# An antibody Fv against a DUF2508 family protein

The starting design is an antibody Fv that sits across a mostly helical face of its target, a DUF2508 family protein from Eubacteriales.

Starting design: VH: EVQLQQSGAELVKAGASVKLSCPASGLKLGIASLHWVKQRPEQGLEWIGRIIPSKGVRKFDPKFQGKATITADTSSNTAYLQLSSLTSEDTAVYYCAREHFFEFNYWGQGTTLTVSS VL: DIQMTQSSSSFSVSLGDRVTITCKATEDINGLIAWYQQKPGSAPRLLISGNFDRQTGVPSRFSGSGSGKDYTLSITSLQTEDVATYYCQQNDSPPPTFGGGTKLEIK

Target: MKIKDAAPVQDSRKQQLLEDIARTKSALDRAYSNFENVIDPDLIDSSIYELQSIQMRYRFLLRQASLLEESS

This is the structural model for those sequences.
């Protein structure tokens, strides 16, 4: 007996996470581009915090994807 | 296009110091972390430490504290690794690498350091 | 520190083989593992980020799997250009740590 319908539900959740990961990677690339020439000390600090925030969101999304793989 | 063009091979006597360079092009050494990694055939890849060039903030693996110094010169867009009191254990290839999401997506070609007695 | 162990230091392989390379962590790393390919005379190349995110230009015959402490890199239909040393790296907890490497050699 083939399992046809269970796979689409798992694939949909994983697909959503993969899309969110891709968006987060694009956000990091844009942040590097936007902050490339920052000189002001406050803007340097702000830029570092923004990069770290994007990186933490990426780690969160990867952990969610990993948990999804474990439950299947 | 990002490139990390490391300095050439070094042959240095035990007890001396050496300073390896990692000029960058295609990106400014600024807010992104730049890392150094040591490779010996039998030991694999070992993380040495990193710097955030705009802040000068550094972090090292404890076993490299006192051995390694990491600096950066934003005006020349170059990072440096200095190794002191060289021994045969320091004979290795040294890579600089740029971090992207806690992984290393750009690597220099490596600098071979040979420490002679 | 989280230690990463690749139990096989080398494999003898044939072209077209399916090859699996294993990596075990001392603690749960929650899928936060990267895989690198290194050819002689060259720097490591990032292949897979986060256990499953294949980098641009990496062939689809490379894939990551596993969870918890146990992870694998699979290469289906091995090609001549895949002959290299492969390293895993955890990025769950600083400092980043690498496995000892697994070298593929043609029989």
């Amino acid at each position: 007996m083939k399992i046809k319908d269970a796979a689409p539900v798992q694939d949909s959740r994983k697909q959503q996470l993969l899309e969110d990961i891709a968006r987060t990677k694009s956000a990091l690339d844009r942040a590097y581009s936007n902050f490339e020439n920052v000189i002001d000390p406050d803007l340097i600090d702000s830029s570092i915090y923004e990069l770290q925030s994007i990186q933490m969101r990426y780690r969160f999304l990867l952990r969610q994807a990993s948990l999804l793989e474990e439950s299947s | 296009e990002v490139q990390l063009q490391q300095s050439g091979a070094e042959l240095v006597k035990a007890g001396a110091s050496v300073k390896l360079s990692c000029p960058a092009s295609g990106l400014k050494l600024g807010i992104a972390s730049l890392h150094w990694v040591k490779q010996r055939p039998e030991q694999g890849l070992e993380w040495i430490g990193r710097i955030i060039p705009s802040k000068g903030v550094r972090k090292f693996d404890p076993k490299f504290q006192g051995k390694a110094t990491i600096t950066a010169d934003t005006s020349s867009n170059t990072a440096y690794l200095q190794l002191s009191s060289l021994t045969s254990e320091d004979t290795a290839v040294y890579y600089c690498a740029r971090e992207h999401f806690f992984e290393f997506n750009y690597w220099g070609q490596g600098t071979t350091l040979t420490v002679s007695s | 520190d989280i230690q990463m162990t690749q139990s096989s230091s080398s494999f003898s392989v044939s072209l077209g083989d399916r090859v699996t390379i294993t990596c075990k962590a001392t603690e749960d790393i929650n899928g936060l593992i990267a895989w690198y390919q290194q050819k002689p005379g060259s720097a490591p190349r990032l292949l897979i980020s986060g256990n499953f995110d294949r980098q641009t230009g990496v062939p689809s015959r490379f894939s990551g799997s596993g969870s918890g402490k146990d992870y694998t890199l699979s290469i289906t239909s091995l090609q001549t250009e895949d002959v290299a040393t492969y390293y895993c790296q955890q990025n769950d907890s600083p400092p980043p740590t690498f496995g000892g490497g697994t070298k593929l050699e043609i029989k």

H: and L: mark the binder's heavy and light chains, each numbered sequentially, and target residues have no prefix. CDR-H1 and CDR-H2 cover the area around Phe35 and Ile48, CDR-H3 lies against Leu28, Gln55 and Tyr58, and the light chain covers Leu62 and forms salt bridges with Lys25 and Arg59. All structures are computed, and every outcome comes from comparing predicted interfaces, not from measurement.

## Mutant 1

H:Ile31Ala shortens a CDR-H1 side chain nestled among Phe35, Ser47, Ile48 and Leu51. This mutant is predicted to bind worse than the starting design. Alanine reaches only Phe35 and Ile48, probably leaving a hydrophobic patch underfilled.

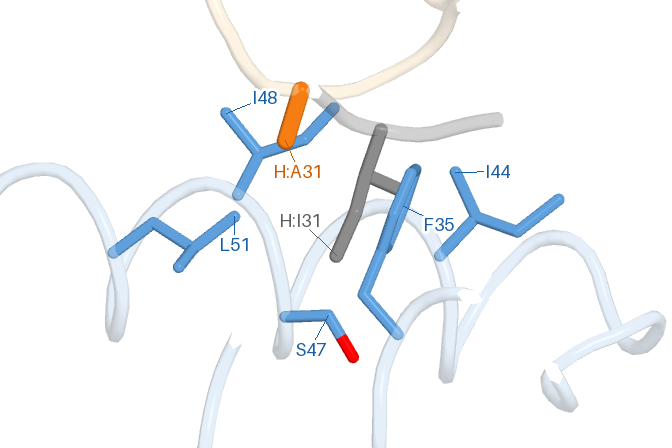
H:Ile31Ala by Phe35, Ile48 and Leu51, with the old side chain gray, the new one orange and target residues blue. Throughout, dashed lines are the polar contacts of just the one model drawn; a bond that most other predictions lack is treated as absent in the text.

## Mutant 2

H:Arg98Leu, L:Phe52Gln, L:Asp53Val and L:Asn91Trp come together. H:Arg98 rests on Tyr32, and L:Phe52 on Leu18, Ile21, Leu62 and Ala65. L:Asp53 pairs with Lys25, while the L:Asn91 backbone hydrogen-bonds to Arg59. It would seem that these changes leave predicted affinity lower. No reliable pose emerges, so lost hydrophobic and charge contacts are only possible causes.

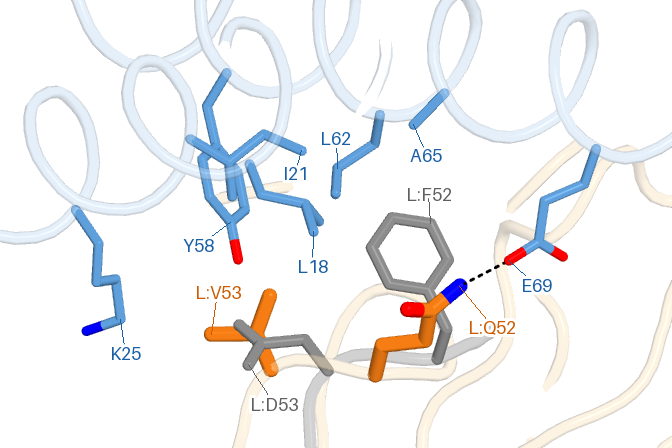
L:Phe52Gln and L:Asp53Val near Leu18, Ile21, Lys25 and Leu62.

## Mutant 3

L:Gly50Met adds a side chain where CDR-L2 grazes Leu62. Against the target, this makes for a far worse binder in the prediction. The mutant cannot be placed with confidence, and there may be no room for methionine.

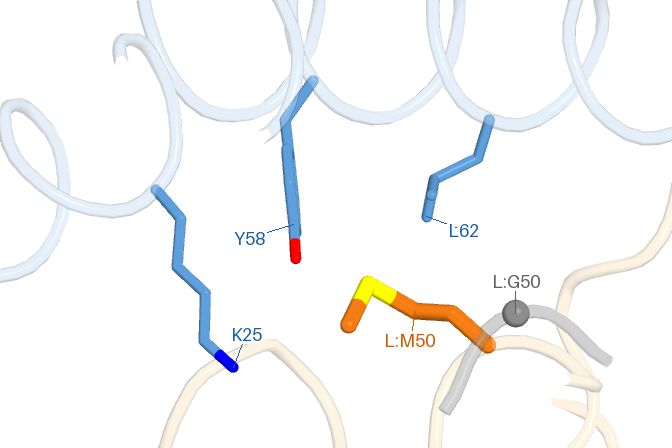
L:Gly50Met near Lys25, Tyr58 and Leu62.

## Mutant 4

H:Lys28Arg, H:Lys55Arg and H:Phe101Leu alter all three heavy-chain CDRs. H:Lys28 touches Glu36 and hydrogen-bonds to Asn37, H:Lys55 meets Asp45 and Ile48, and H:Phe101 contacts Thr24, Lys25, Leu28, Ile54, Gln55 and Tyr58. The changes leave the modelled hold on the target tighter, and this becomes the working design.

H:Arg28 hydrogen-bonds to the backbone of Phe35, Glu36 and Val38, where a helix gives way to a loop. Arginine's several donors likely suit the exposed carbonyls there. H:Arg55 keeps the Asp45 salt bridge, and the smaller H:Leu101 still reaches Lys25, Leu28 and Tyr58. No single change can be credited.

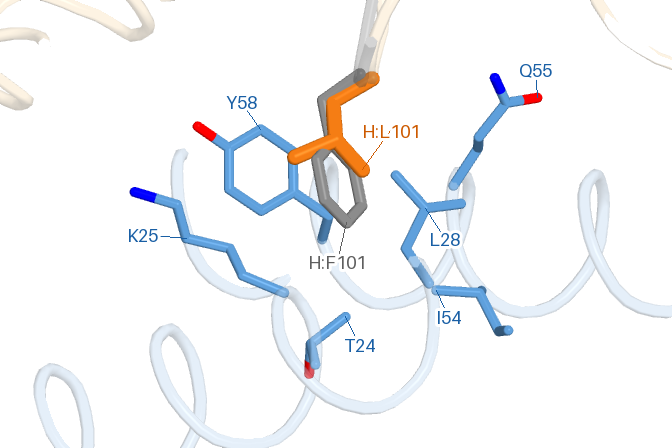
H:Phe101Leu among Lys25, Leu28, Gln55 and Tyr58.

## Mutant 5

L:Gly31Asn replaces a CDR-L1 glycine that only brushes Ser66. With it in place, predicted binding is stronger than for the working design, and the change is kept. Asparagine lies against Leu62 and hydrogen-bonds to its backbone, which apparently outweighs a lost contact between L:Ser67 and Glu70.

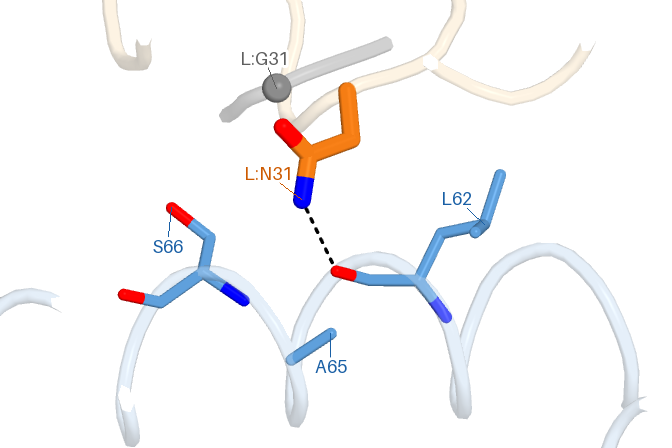
L:Gly31Asn beside Leu62, Ala65 and Ser66.

## Mutant 6

L:Gly50Ser puts a small polar side chain where glycine lightly touches Tyr58 and Leu62. The mutant is predicted to bind far worse. Serine contacts both residues and hydrogen-bonds to Tyr58, but H:Arg28 loses Phe35 and H:Ile31 loses Tyr32. Even this small addition may shift the whole Fv, gaining a local bond at the expense of distant contacts.

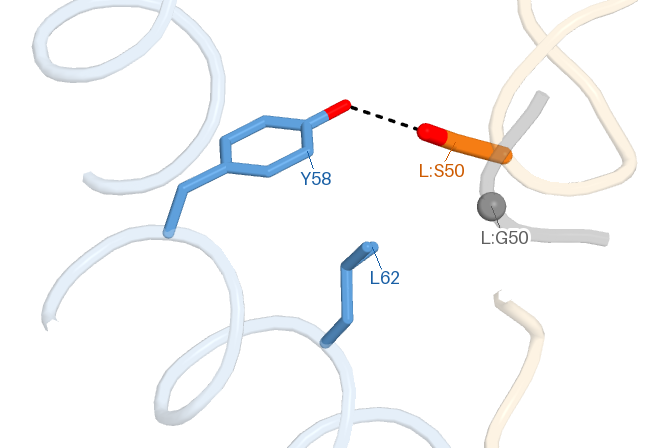
L:Gly50Ser beside Tyr58 and Leu62.

## Mutant 7

L:Gly50Tyr places an aromatic ring at the same spot beside Tyr58 and Leu62. It would seem that this leaves computed affinity far lower. The pose is uncertain, but the similar results for methionine, serine and tyrosine suggest a need for glycine's small size or backbone freedom.

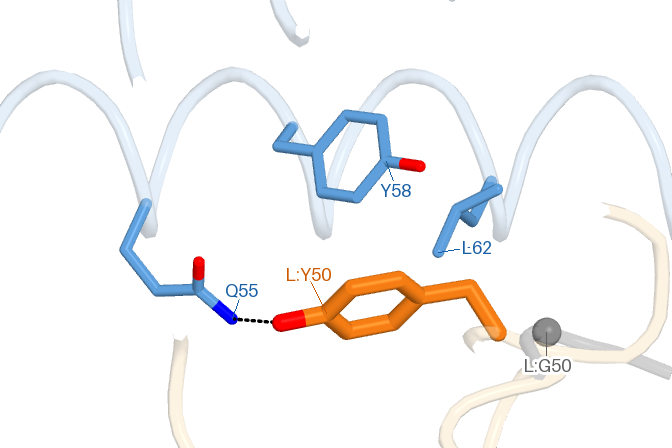
L:Gly50Tyr near Gln55, Tyr58 and Leu62.

## Mutant 8

The changes are H:Leu101Asn, L:Leu32Ile and L:Asp53Met. In the working design, H:Leu101 touches Lys25, Leu28, Gln55 and Tyr58, L:Leu32 touches Arg59 and Leu62, and L:Asp53 pairs with Lys25. Together the changes make for a worse predicted binder.

H:Asn101 hydrogen-bonds to Tyr32 and Tyr58 but gives up Lys25 and Gln55. L:Ile32 keeps the same partners, while L:Met53 lies against Ile21, Lys25 and Tyr58. Losing the salt bridge and putting an amide beside hydrophobic Leu28 may both hurt, and H:Arg28 also sheds backbone bonds.

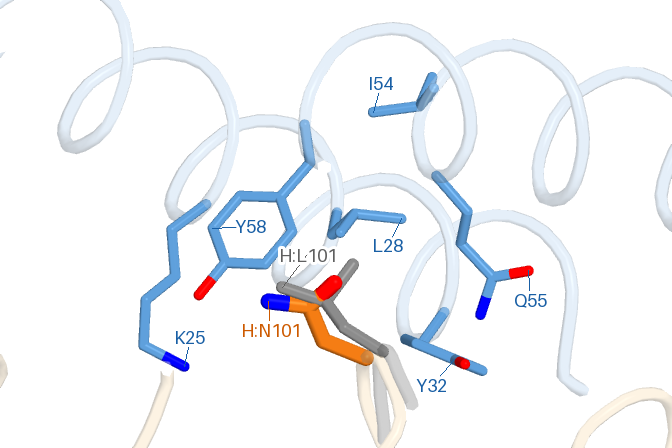
H:Leu101Asn among Leu28, Tyr32, Gln55 and Tyr58.

## Mutant 9

This mutant combines H:Arg28Lys, H:Glu99Asp, L:Ser49Asp and L:Asp92Ser. H:Arg28 bonds to the backbone around Glu36, H:Glu99 hydrogen-bonds to Gln55, framework residue L:Ser49 skims Lys25 and Tyr58, and L:Asp92 pairs with Arg59. The changes leave the predicted hold far looser. Several polar links may break at once, though there is no dependable pose to confirm it.

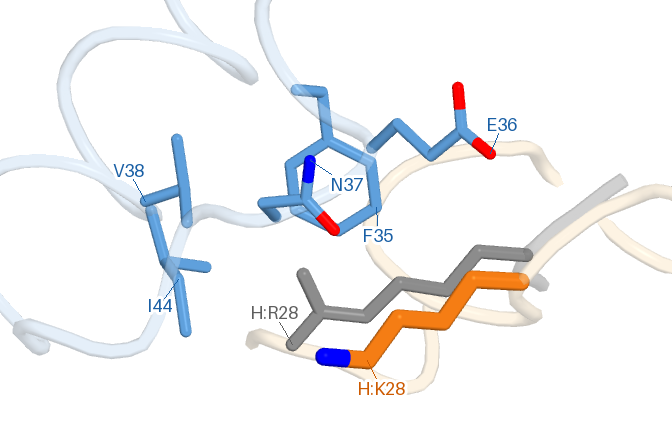
H:Arg28Lys, laid onto the earlier design's pose, near Phe35, Glu36 and Val38.

## Mutant 10

Here the changes are H:Leu34Met, H:Ser54Gly, L:Asn51Ala and L:Asp92Glu. H:Leu34 and L:Asn51 have no consistent target contact, H:Ser54 grazes Ile44 and Ile48, and L:Asp92 in CDR-L3 engages Arg59. With these in place, predicted binding is stronger, and all four join the working design.

L:Glu92 retains the salt bridge and backbone hydrogen bond to Arg59, and the other three add no contacts. Elsewhere, L:Asn31 gains Ser66 and L:Phe52 loses Ile21. These small differences do not explain the gain.

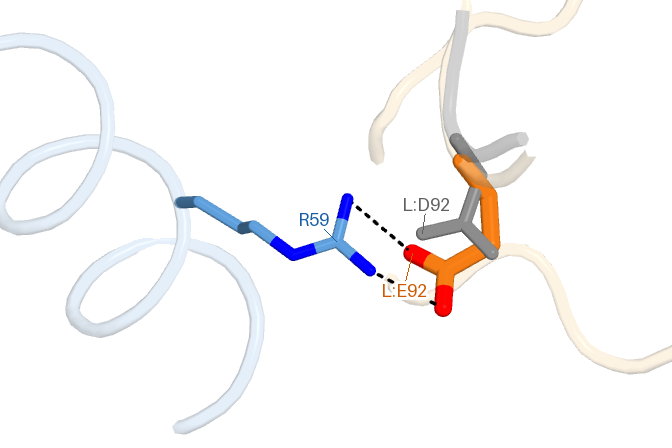
L:Asp92Glu beside Arg59.

## Mutant 11

H:Arg28Lys, H:Leu29Glu and H:Ala32Thr all fall in CDR-H1. H:Arg28 bonds to the backbone at the helix end, H:Leu29 brushes Phe35, and H:Ala32 rests on Tyr32. The prediction is that this mutant binds far worse. It has no trustworthy pose, but lysine may fail to replace arginine's bonds, or the other changes may distort the loop.

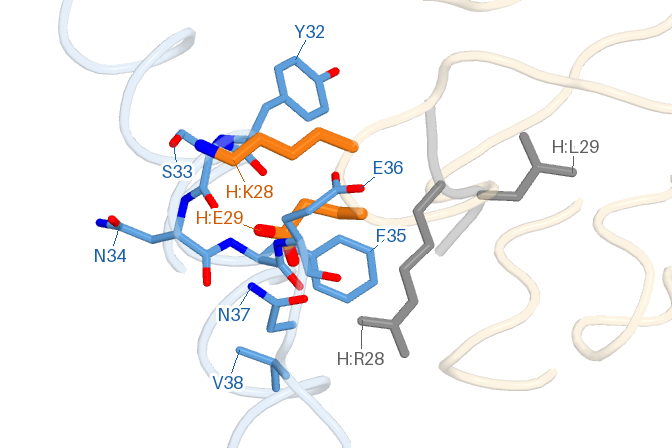
H:Arg28Lys and H:Leu29Glu, laid onto the earlier design's pose, near Tyr32, Phe35 and Glu36.

## Mutant 12

H:Ile31Leu, H:Ile52Leu and H:Leu101Tyr reshape three hydrophobic contacts. H:Ile31 touches Tyr32, Phe35, Ser47, Ile48 and Leu51, H:Ile52 touches Ile48, and H:Leu101 sits among Lys25, Leu28, Gln55 and Tyr58. It would seem that the set leaves modelled affinity lower.

H:Leu31 loses Tyr32 and Ser47, while H:Leu52 keeps Ile48. H:Tyr101 hydrogen-bonds to Asp29 and the Lys25 backbone, but both it and H:Glu99 lose Gln55. The new bonds probably do not repay these losses.

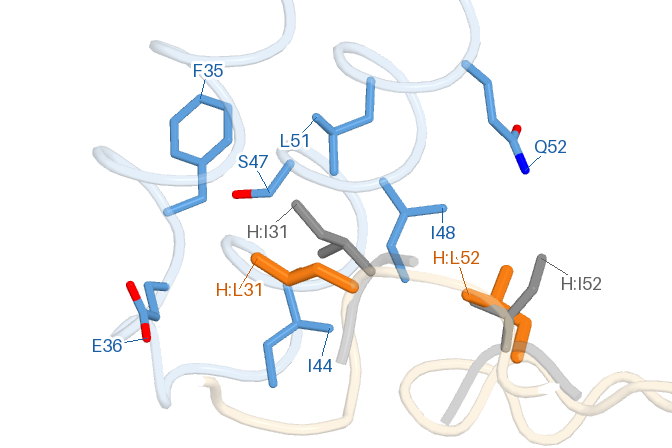
H:Ile31Leu and H:Ile52Leu near Phe35, Ser47, Ile48 and Leu51.

## Mutant 13

H:Arg28Gln, H:Phe102Arg and L:Glu92Asp are made together. H:Arg28 bonds to the helix end, H:Phe102 lies over Gln55, Met56, Tyr58 and Arg59, and L:Glu92 pairs with Arg59. Against the target, the combination is expected to make a far worse binder.

H:Gln28 bonds only to the Asn37 backbone, and H:Arg102 trades aromatic packing for a positive charge near Arg59, which likely repels it. L:Asp92 keeps the salt bridge and seems a less likely cause.

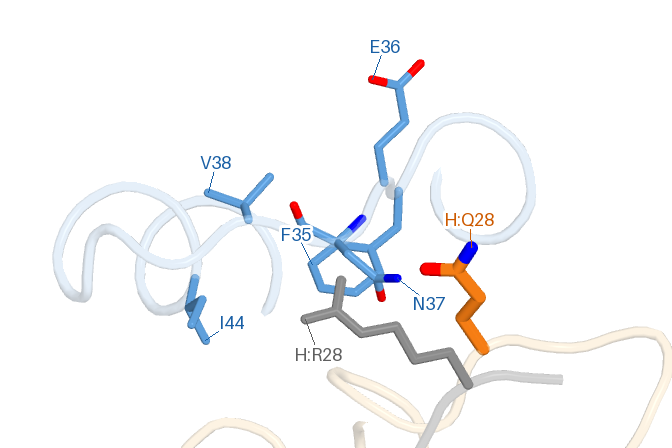
H:Arg28Gln near Phe35, Glu36, Asn37 and Val38.

## Mutant 14

H:Ile52Leu, L:Asn30Gly and L:Asp53Leu replace residues that contact Ile48, Arg63 and Lys25, respectively. They leave the computed hold looser than the working design's. H:Leu52 still meets Ile48, L:Gly30 hardly reaches the target, and L:Leu53 lies against Ile21 and Tyr58. As in mutant 8, hydrophobic contact may be a poor trade for the Lys25 salt bridge, although that change is never isolated.

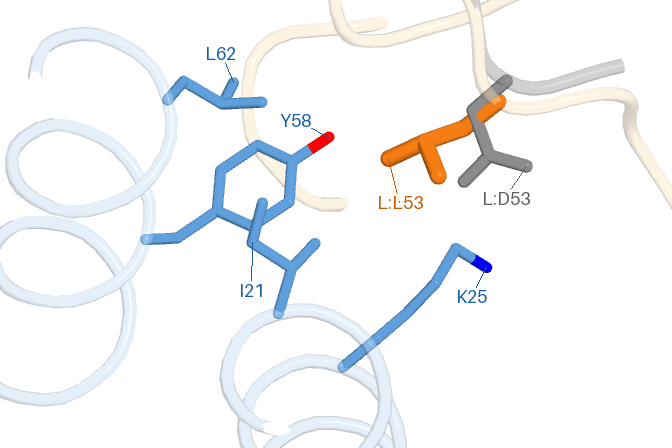
L:Asp53Leu near Ile21, Lys25 and Tyr58.

## Mutant 15

This mutant carries H:Ala32Asn, H:Leu101Phe and L:Leu32Ile. H:Ala32 touches Tyr32, H:Leu101 occupies the site around Leu28 and Tyr58, and L:Leu32 meets Arg59 and Leu62. With these changes in place, predicted binding is weaker than for the working design.

H:Asn32 adds a hydrogen bond to Tyr32, H:Phe101 regains Thr24 and Ile54, and L:Ile32 keeps the same partners. H:Glu99, however, loses its bond to Gln55, perhaps because the extra bulk displaces CDR-H3.

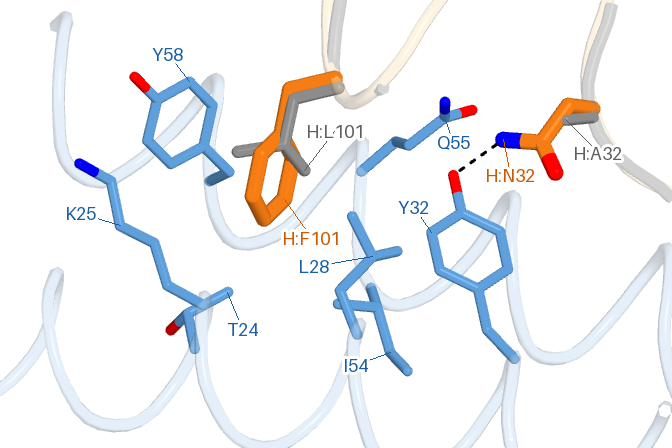
H:Leu101Phe and H:Ala32Asn near Leu28, Tyr32, Gln55 and Tyr58.

## The final design

Mutant 10 is the best overall and is predicted to bind far better than the start, with a confidently modelled interface. It carries H:Lys28Arg, H:Leu34Met, H:Ser54Gly, H:Lys55Arg, H:Phe101Leu, L:Gly31Asn, L:Asn51Ala and L:Asp92Glu.

Final design: VH: EVQLQQSGAELVKAGASVKLSCPASGLRLGIASMHWVKQRPEQGLEWIGRIIPGRGVRKFDPKFQGKATITADTSSNTAYLQLSSLTSEDTAVYYCAREHLFEFNYWGQGTTLTVSS VL: DIQMTQSSSSFSVSLGDRVTITCKATEDINNLIAWYQQKPGSAPRLLISGAFDRQTGVPSRFSGSGSGKDYTLSITSLQTEDVATYYCQQNESPPPTFGGGTKLEIK

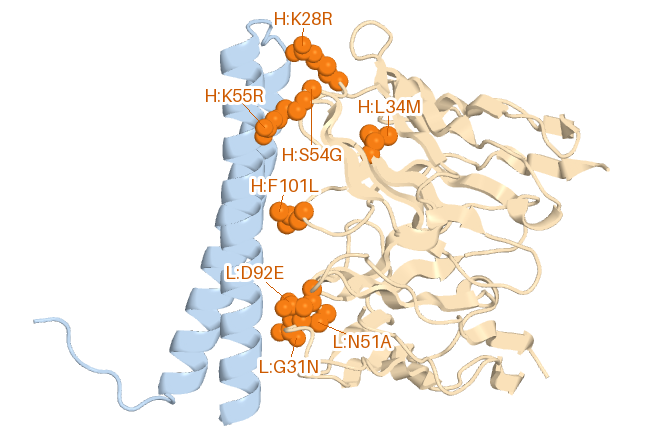
The final complex, with the target pale blue, the binder pale orange and side chains that differ from the start as orange spheres.

## What the target wants

The predictions favor hydrophobic side chains of the right shape: isoleucine at H:31 against Phe35, Ile48 and Leu51, leucine at H:101 between Leu28 and Tyr58, and phenylalanine at H:102 and L:52. Around these, they favor arginine at H:28 and asparagine at L:31 for bonding to the target's backbone, glutamate at H:99 for Gln55, and acidic residues at L:53 and L:92 opposite Lys25 and Arg59. Only H:31, L:31 and L:50 are tested alone, so the other preferences are less certain.

The predictions argue against replacing L:Gly50, shrinking H:Ile31, placing positive charge beside Arg59, or adding hydrogen bonds that cost established contacts elsewhere.